A phenylalanine in a loop, with a second one beside it and basic residues nearby, marks this site on an inhibitor I9 domain-containing protein from Tremella mesenterica. The binder is a nanobody. Nothing here was made or tested; structures and outcomes alike are computed.

Target: MSDQKQVIIRFRKSASEEEKQHVLESLKAKGAKVVNTDNVDSQFFPFVVVTLPENQYGALAQDFSSGDHPVVQHIEEDQKVSIQ

Starting nanobody: QVQLQESGGGSVQAGGSLTLSCAASGYTFSKADMGWFRQAPGKENEGVAAINPKGDDITYADSVKGRFTISRDNAKDTVYLRMNSLKPEDTAIYYCASDTLGYSGLDRHIYWGQGTQVTVSS

Modelled complex:
Amino acid sequence: MSDQKQVIIRFRKSASEEEKQHVLESLKAKGAKVVNTDNVDSQFFPFVVVTLPENQYGALAQDFSSGDHPVVQHIEEDQKVSIQ
Amino acid sequence: QVQLQESGGGSVQAGGSLTLSCAASGYTFSKADMGWFRQAPGKENEGVAAINPKGDDITYADSVKGRFTISRDNAKDTVYLRMNSLKPEDTAIYYCASDTLGYSGLDRHIYWGQGTQVTVSS
Repeated sequence: MSDQKQVIIRFRKSASEEEKQHVLESLKAKGAKVVNTDNVDSQFFPFVVVTLPENQYGALAQDFSSGDHPVVQHIEEDQKVSIQ
Repeated sequence: QVQLQESGGGSVQAGGSLTLSCAASGYTFSKADMGWFRQAPGKENEGVAAINPKGDDITYADSVKGRFTISRDNAKDTVYLRMNSLKPEDTAIYYCASDTLGYSGLDRHIYWGQGTQVTVSS
């Protein structure tokens, strides 16, 4: 099907707008396409949804999963839309 | 299914304290952002506080900073709001909210509890 993976990027609540934009620019340079930014500026639940080339997700998840990234809280694949 | 149940609301005099609790079920609580929101009569819903899964990234509305404390206990799937120095303008229905962004196969929605009434009299 697609070689793209839809991904949720949660930002730290303390991250500035400039810091978040720098992350988005870096992701776009790696082939990301922005799907949804309605919540990027949320004071309480900031996140964006992007698509990434599948071959980029693993490396990015490793970089962000260290727990020390100053801007990104977490990155995860957006796989399901139904509850169970 | 996602369920959020608030408790601990009630009536208190100005200057008093209350602690709200929100028990969560039906999803992986420890991976979700949690928050408290409130709605006073005739006003729009407003955010009060939010906390990340690890508990190390917290934000507050300016109107409650220094008076309210959000915390979570991931072993009990519960988020708390300790409210000190309460004022009449804190009177509202308080709602627990969870951002369950795709974790564990859930819909990407903000889920809401039913609310608990807090009334602060002068």

Numbering is sequential along each chain, rather than by an antibody scheme, and all mutations are in the nanobody. At the start, its Phe37, Ala97, Asp99 and Ile110 surround the target's Phe45, while its Asp33 forms salt bridges with the target's Arg10 and Lys13.

Are A32W, D57N and G105D together expected to enhance or reduce affinity?

Prediction: Reduce it. The mutant cannot be placed reliably on the target. In CDR2, Asp57 lay against the target's Arg12 and Lys13 and hydrogen-bonded to the Lys13 backbone, while Ala32 and Gly105 contributed little contact. Losing an acid beside two bases may hurt, but so may the added bulk.

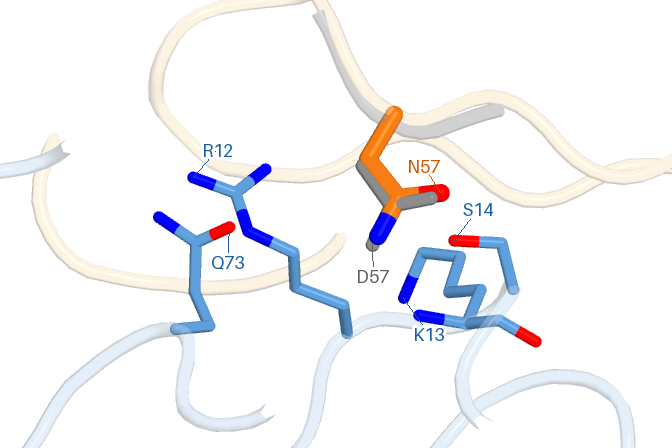
D57N near the target's Arg12, Lys13, Ser14 and Gln73, with the old side chain gray, the new one orange and target residues blue. These views use one predicted model apiece and draw its polar contacts as dashes; the text counts only contacts that most of the models share.

Does D99L compromise binding relative to the starting design?

Prediction: No, it improves it. In CDR3, Asp99 touched the target's Phe45 and made a backbone hydrogen bond to Arg10. The pose shifts, and leucine nestles against the target's Arg10, Phe45 and Phe47. A nonpolar side chain probably suits these rings better than a charged one. D99L is carried forward.

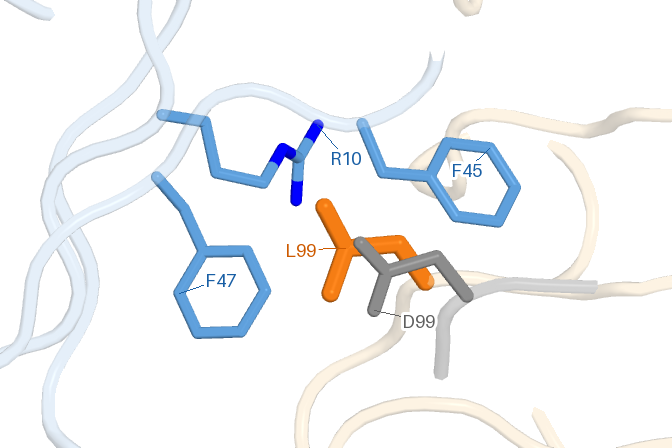
D99L beside the target's Arg10, Phe45 and Phe47.

Would T100A and S104G leave binding unaffected?

Prediction: Yes, essentially. Both CDR3 positions only graze the target and engage it little or not at all after trimming, so there was probably little to lose. Neither mutation is kept.

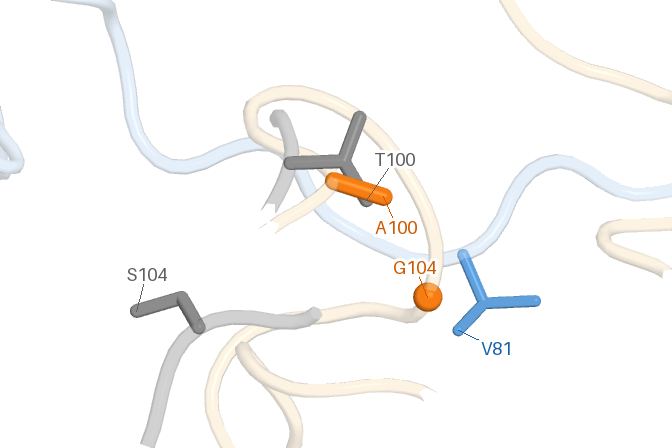
S104G and T100A, with the target's Val81.

Is binding worse or better with Y103K and I110Y?

Prediction: Much worse, with no dependable binding mode. Tyr103 only brushed the target's Asp78, Gln79 and Val81, but Ile110 rested on its Phe45 and Phe47. Tyrosine may crowd those rings, though the lysine could share the blame.

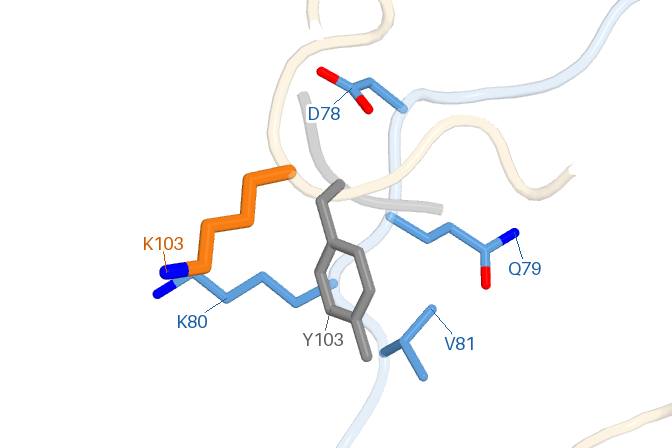
Y103K near the target's Asp78, Gln79, Lys80 and Val81.

Should I51V, D57E and L99F raise or lower affinity?

Prediction: Lower it sharply, leaving the pose uncertain. Ile51 was peripheral, but Asp57 held the target's Lys13 backbone and Leu99 sat against its aromatic patch. Both replacements there keep the chemical class while adding size, which suggests a fit with little room to spare.

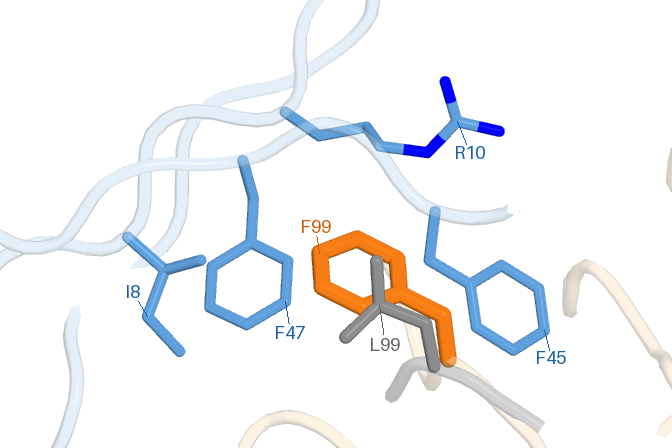
L99F with the target's Ile8, Arg10, Phe45 and Phe47.

Do D33M, Y103I and S104N compromise binding relative to the best design so far?

Prediction: Yes, they do. In CDR1, Met33 touches the target's Ile8, Phe45 and Phe47 but gives up the salt bridges to Arg10 and Lys13. Ile103 stays marginal, Asn104 meets the target's Lys80, and the pose shifts. The new contacts apparently cannot repay the lost charge pairing.

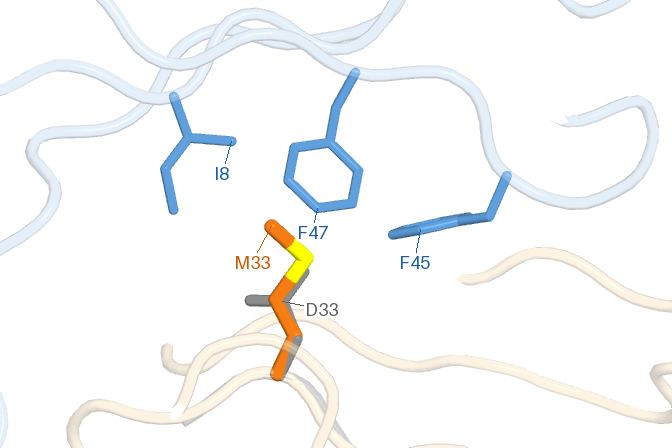
D33M with the target's Ile8, Phe45 and Phe47.

Is it true that N52D, L99N and S104G would leave binding unaffected?

Prediction: Yes, roughly. Position 52 loses its hydrogen bond to the target's Gln73, and Gly104 makes no lasting contact. Asn99 lets go of the target's Arg10 but keeps Phe45 and Phe47, perhaps because asparagine is neutral and shaped much like leucine. None is carried forward.

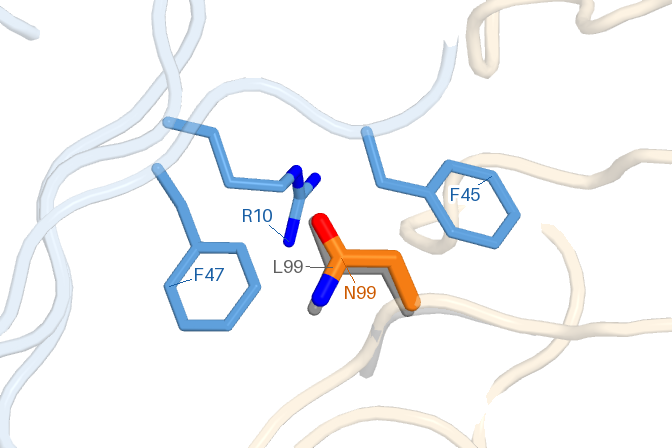
L99N beside the target's Arg10, Phe45 and Phe47.

Is binding worse or better with I51V, L101I and G102K?

Prediction: Better. Val51 remains peripheral. Leu101 touched the target's Glu76, and isoleucine reaches Asp78 and Gln79 too. Where glycine hardly made contact, Lys102 lies against the target's Asp78 and Lys80 and makes a backbone hydrogen bond to Asp78. Closer CDR3 contact along this stretch plausibly explains the gain. All three are kept.

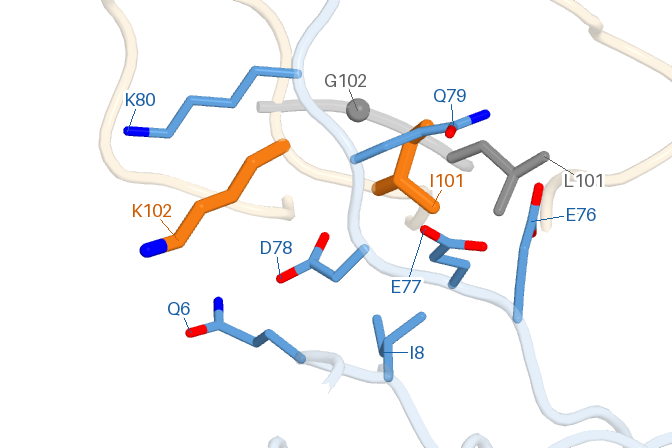
G102K and L101I along the target's Glu76, Asp78, Gln79 and Lys80.

Are L99F and S104E expected to enhance or reduce affinity?

Prediction: Reduce it greatly. Leu99 by now touches the target's Ile8, Arg10, Phe45 and Phe47, whereas phenylalanine retains only Phe45. Glu104 finds no steady partner, and the nanobody's Lys102 loses hold of the target's Asp78. The larger ring may push CDR3 out of place, although its effect is not isolated.

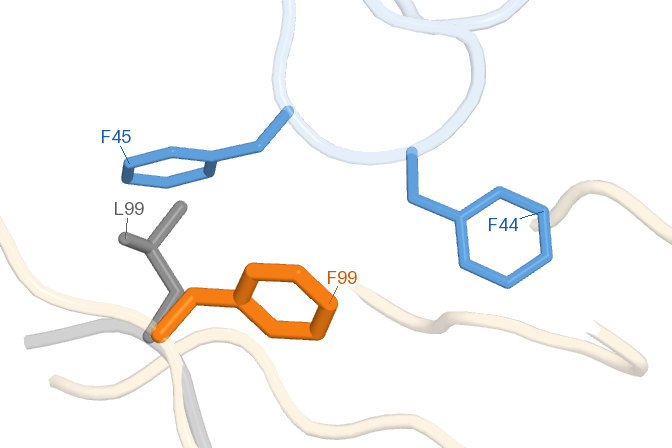
L99F with the target's Phe44 and Phe45.

Do K31R, N52D and P53L compromise binding?

Prediction: No, they improve it. Arg31 keeps the backbone hydrogen bond to the target's Arg10 and adds a salt bridge to Glu76. Asp52 still touches the target's Gln73, though without the hydrogen bond, and Leu53 reaches its His74, which proline did not. The new charge pair and added surface may both help. All three are carried forward.

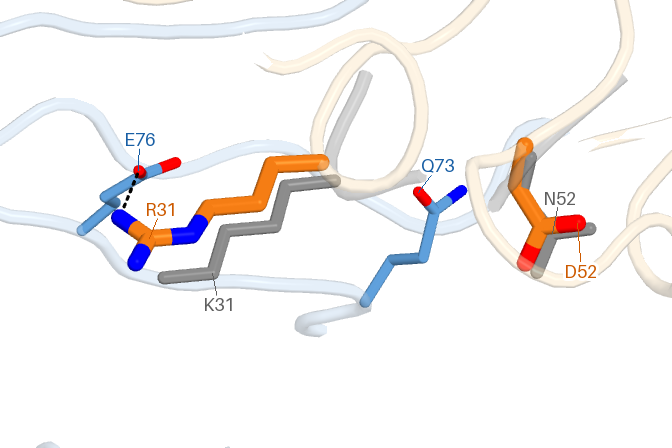
K31R and N52D with the target's Gln73 and Glu76.

Would D33L and I101V leave binding unaffected?

Prediction: No, binding would drop steeply, and no trustworthy pose emerges. Leucine cannot replace Asp33's salt bridges to the target's Arg10 and Lys13, and valine shortens a side chain that touched its Glu76 and Asp78. As with methionine, the missing acid is the likelier cause.

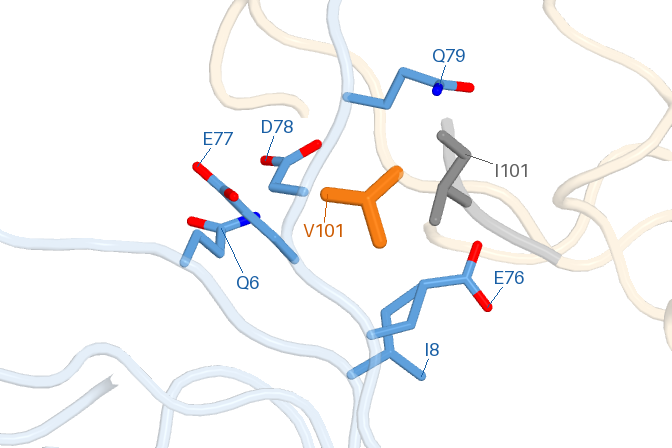
I101V near the target's Ile8, Glu76, Asp78 and Gln79.

Is binding worse or better with S104R and L106E?

Prediction: Better. Ser104 merely skimmed the target. Arg104 hydrogen-bonds through its own backbone to the target's Gln79 and also bonds to the Lys80 backbone, while the nanobody's Lys102 gains a backbone-to-backbone bond with Gln79. Position 106 makes no stable contact before or after, so arginine is the more likely contributor. Both are kept.

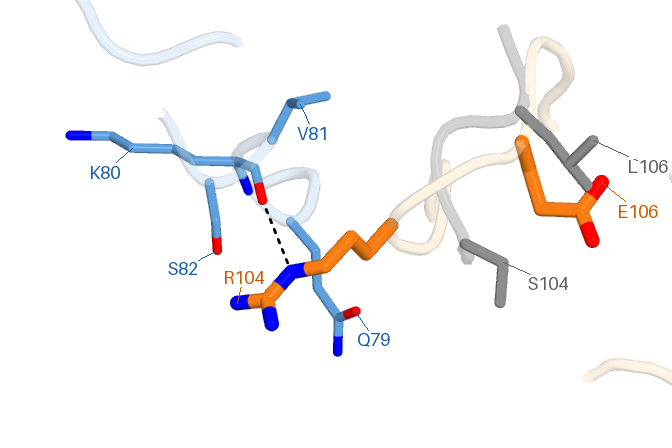
S104R and L106E with the target's Gln79, Lys80, Val81 and Ser82.

Should K54S, D57Q and I110D raise or lower affinity?

Prediction: Lower it severely, with no reliable placement. Lys54 was marginal, but Asp57 held the target's Lys13 and Ile110 covered its Phe45 and Phe47. Removing an acid from beside a lysine and putting one against aromatic rings could each be costly.

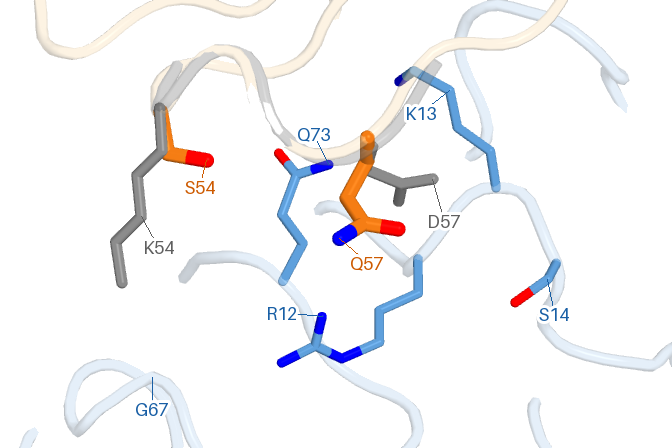
D57Q and K54S near the target's Arg12, Lys13, Gly67 and Gln73.

Do A50L and D57Y compromise binding?

Prediction: Yes, badly, and the pose becomes uncertain. Ala50 was tucked against the target's Lys13, Phe44 and Phe45, with Asp57 also on Lys13. Two larger side chains probably overfill this corner.

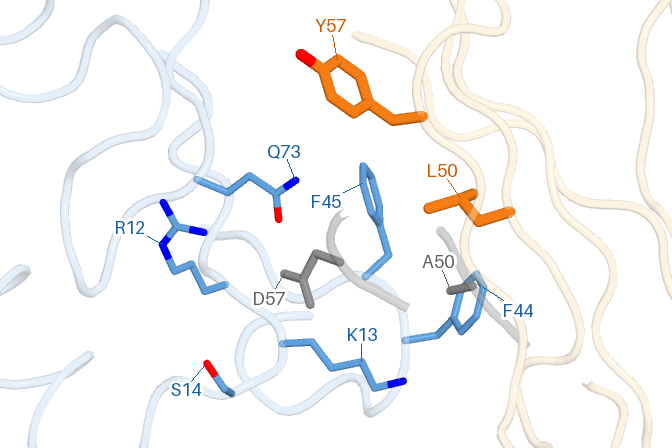
A50L and D57Y around the target's Arg12, Lys13, Phe44 and Phe45.

Is it true that L99T would leave binding unaffected?

Prediction: No, it would fall a long way. Of leucine's partners on the target, threonine keeps only Phe45, losing Ile8, Arg10 and Phe47. The nanobody's Lys102 also loses its hydrogen bonds to the target's Asp78 and Gln79. This single mutation suggests that a short residue branching close to the backbone cannot span the patch and steady the loop.

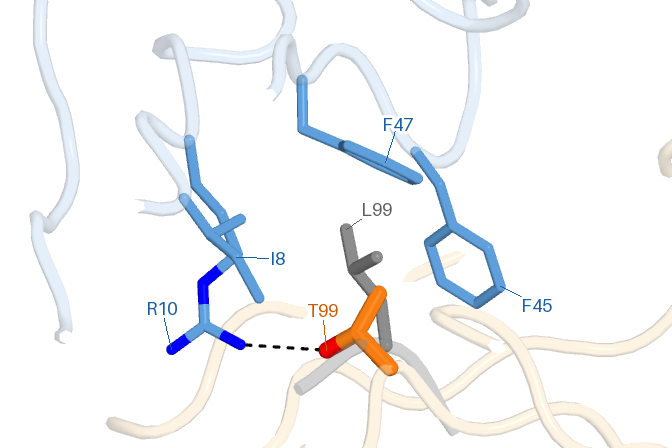
L99T with the target's Ile8, Arg10, Phe45 and Phe47.

Is binding worse or better with R31N, D52Y and A97M?

Prediction: Far worse, without a credible pose. Asparagine cannot supply Arg31's salt bridge to the target's Glu76. The other mutations add bulk where Asp52 met the target's Gln73 and Ala97 met its Phe45. Any of the three could be responsible.

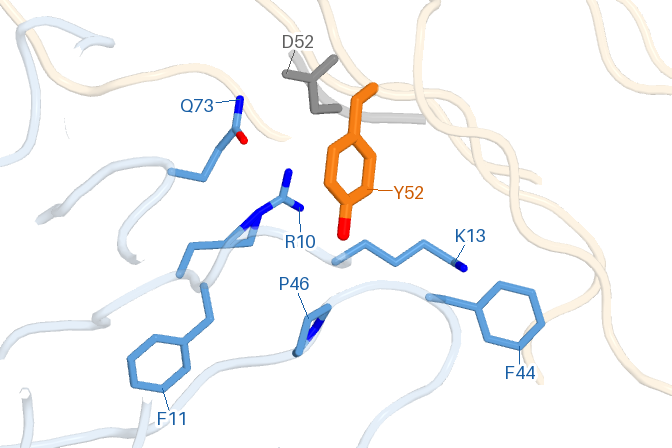
D52Y near the target's Arg10, Lys13, Phe44 and Gln73.

The best design overall carries K31R, I51V, N52D, P53L, D99L, L101I, G102K, S104R and L106E. It is predicted to bind far better than the start, with a confidently modelled interface.

Final nanobody: QVQLQESGGGSVQAGGSLTLSCAASGYTFSRADMGWFRQAPGKENEGVAAVDLKGDDITYADSVKGRFTISRDNAKDTVYLRMNSLKPEDTAIYYCASLTIKYRGEDRHIYWGQGTQVTVSS

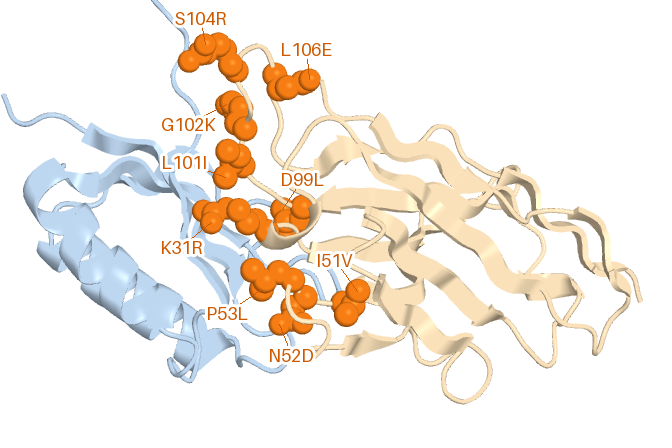
The final complex, with the target pale blue, the nanobody pale orange and side chains that differ from the start as orange spheres.

What does this target want? The predictions favor a snug nonpolar cover over its Ile8, Phe44, Phe45 and Phe47, supplied by the nanobody's Phe37, Leu99 and Ile110, with small alanines at 50 and 97. Leucine at 99 has the clearest support, although the similarly shaped asparagine was tolerated in one combination.

Around that core, they favor aspartates at nanobody positions 33 and 57 facing the target's Arg10 and Lys13, Arg31 paired with its Glu76, and Leu53 against its His74. The nanobody's Ile101, Lys102 and Arg104 follow the target from Glu76 to Lys80, with much of the hydrogen bonding involving backbone.

They disfavor aspartate, threonine or phenylalanine at 99, replacing Asp33 or Asp57, tyrosine or aspartate at 110, and extra bulk at 50, 52 or 97. Apart from aspartate and threonine at 99, these warnings come from combined mutations, so the blame on any one position remains an inference.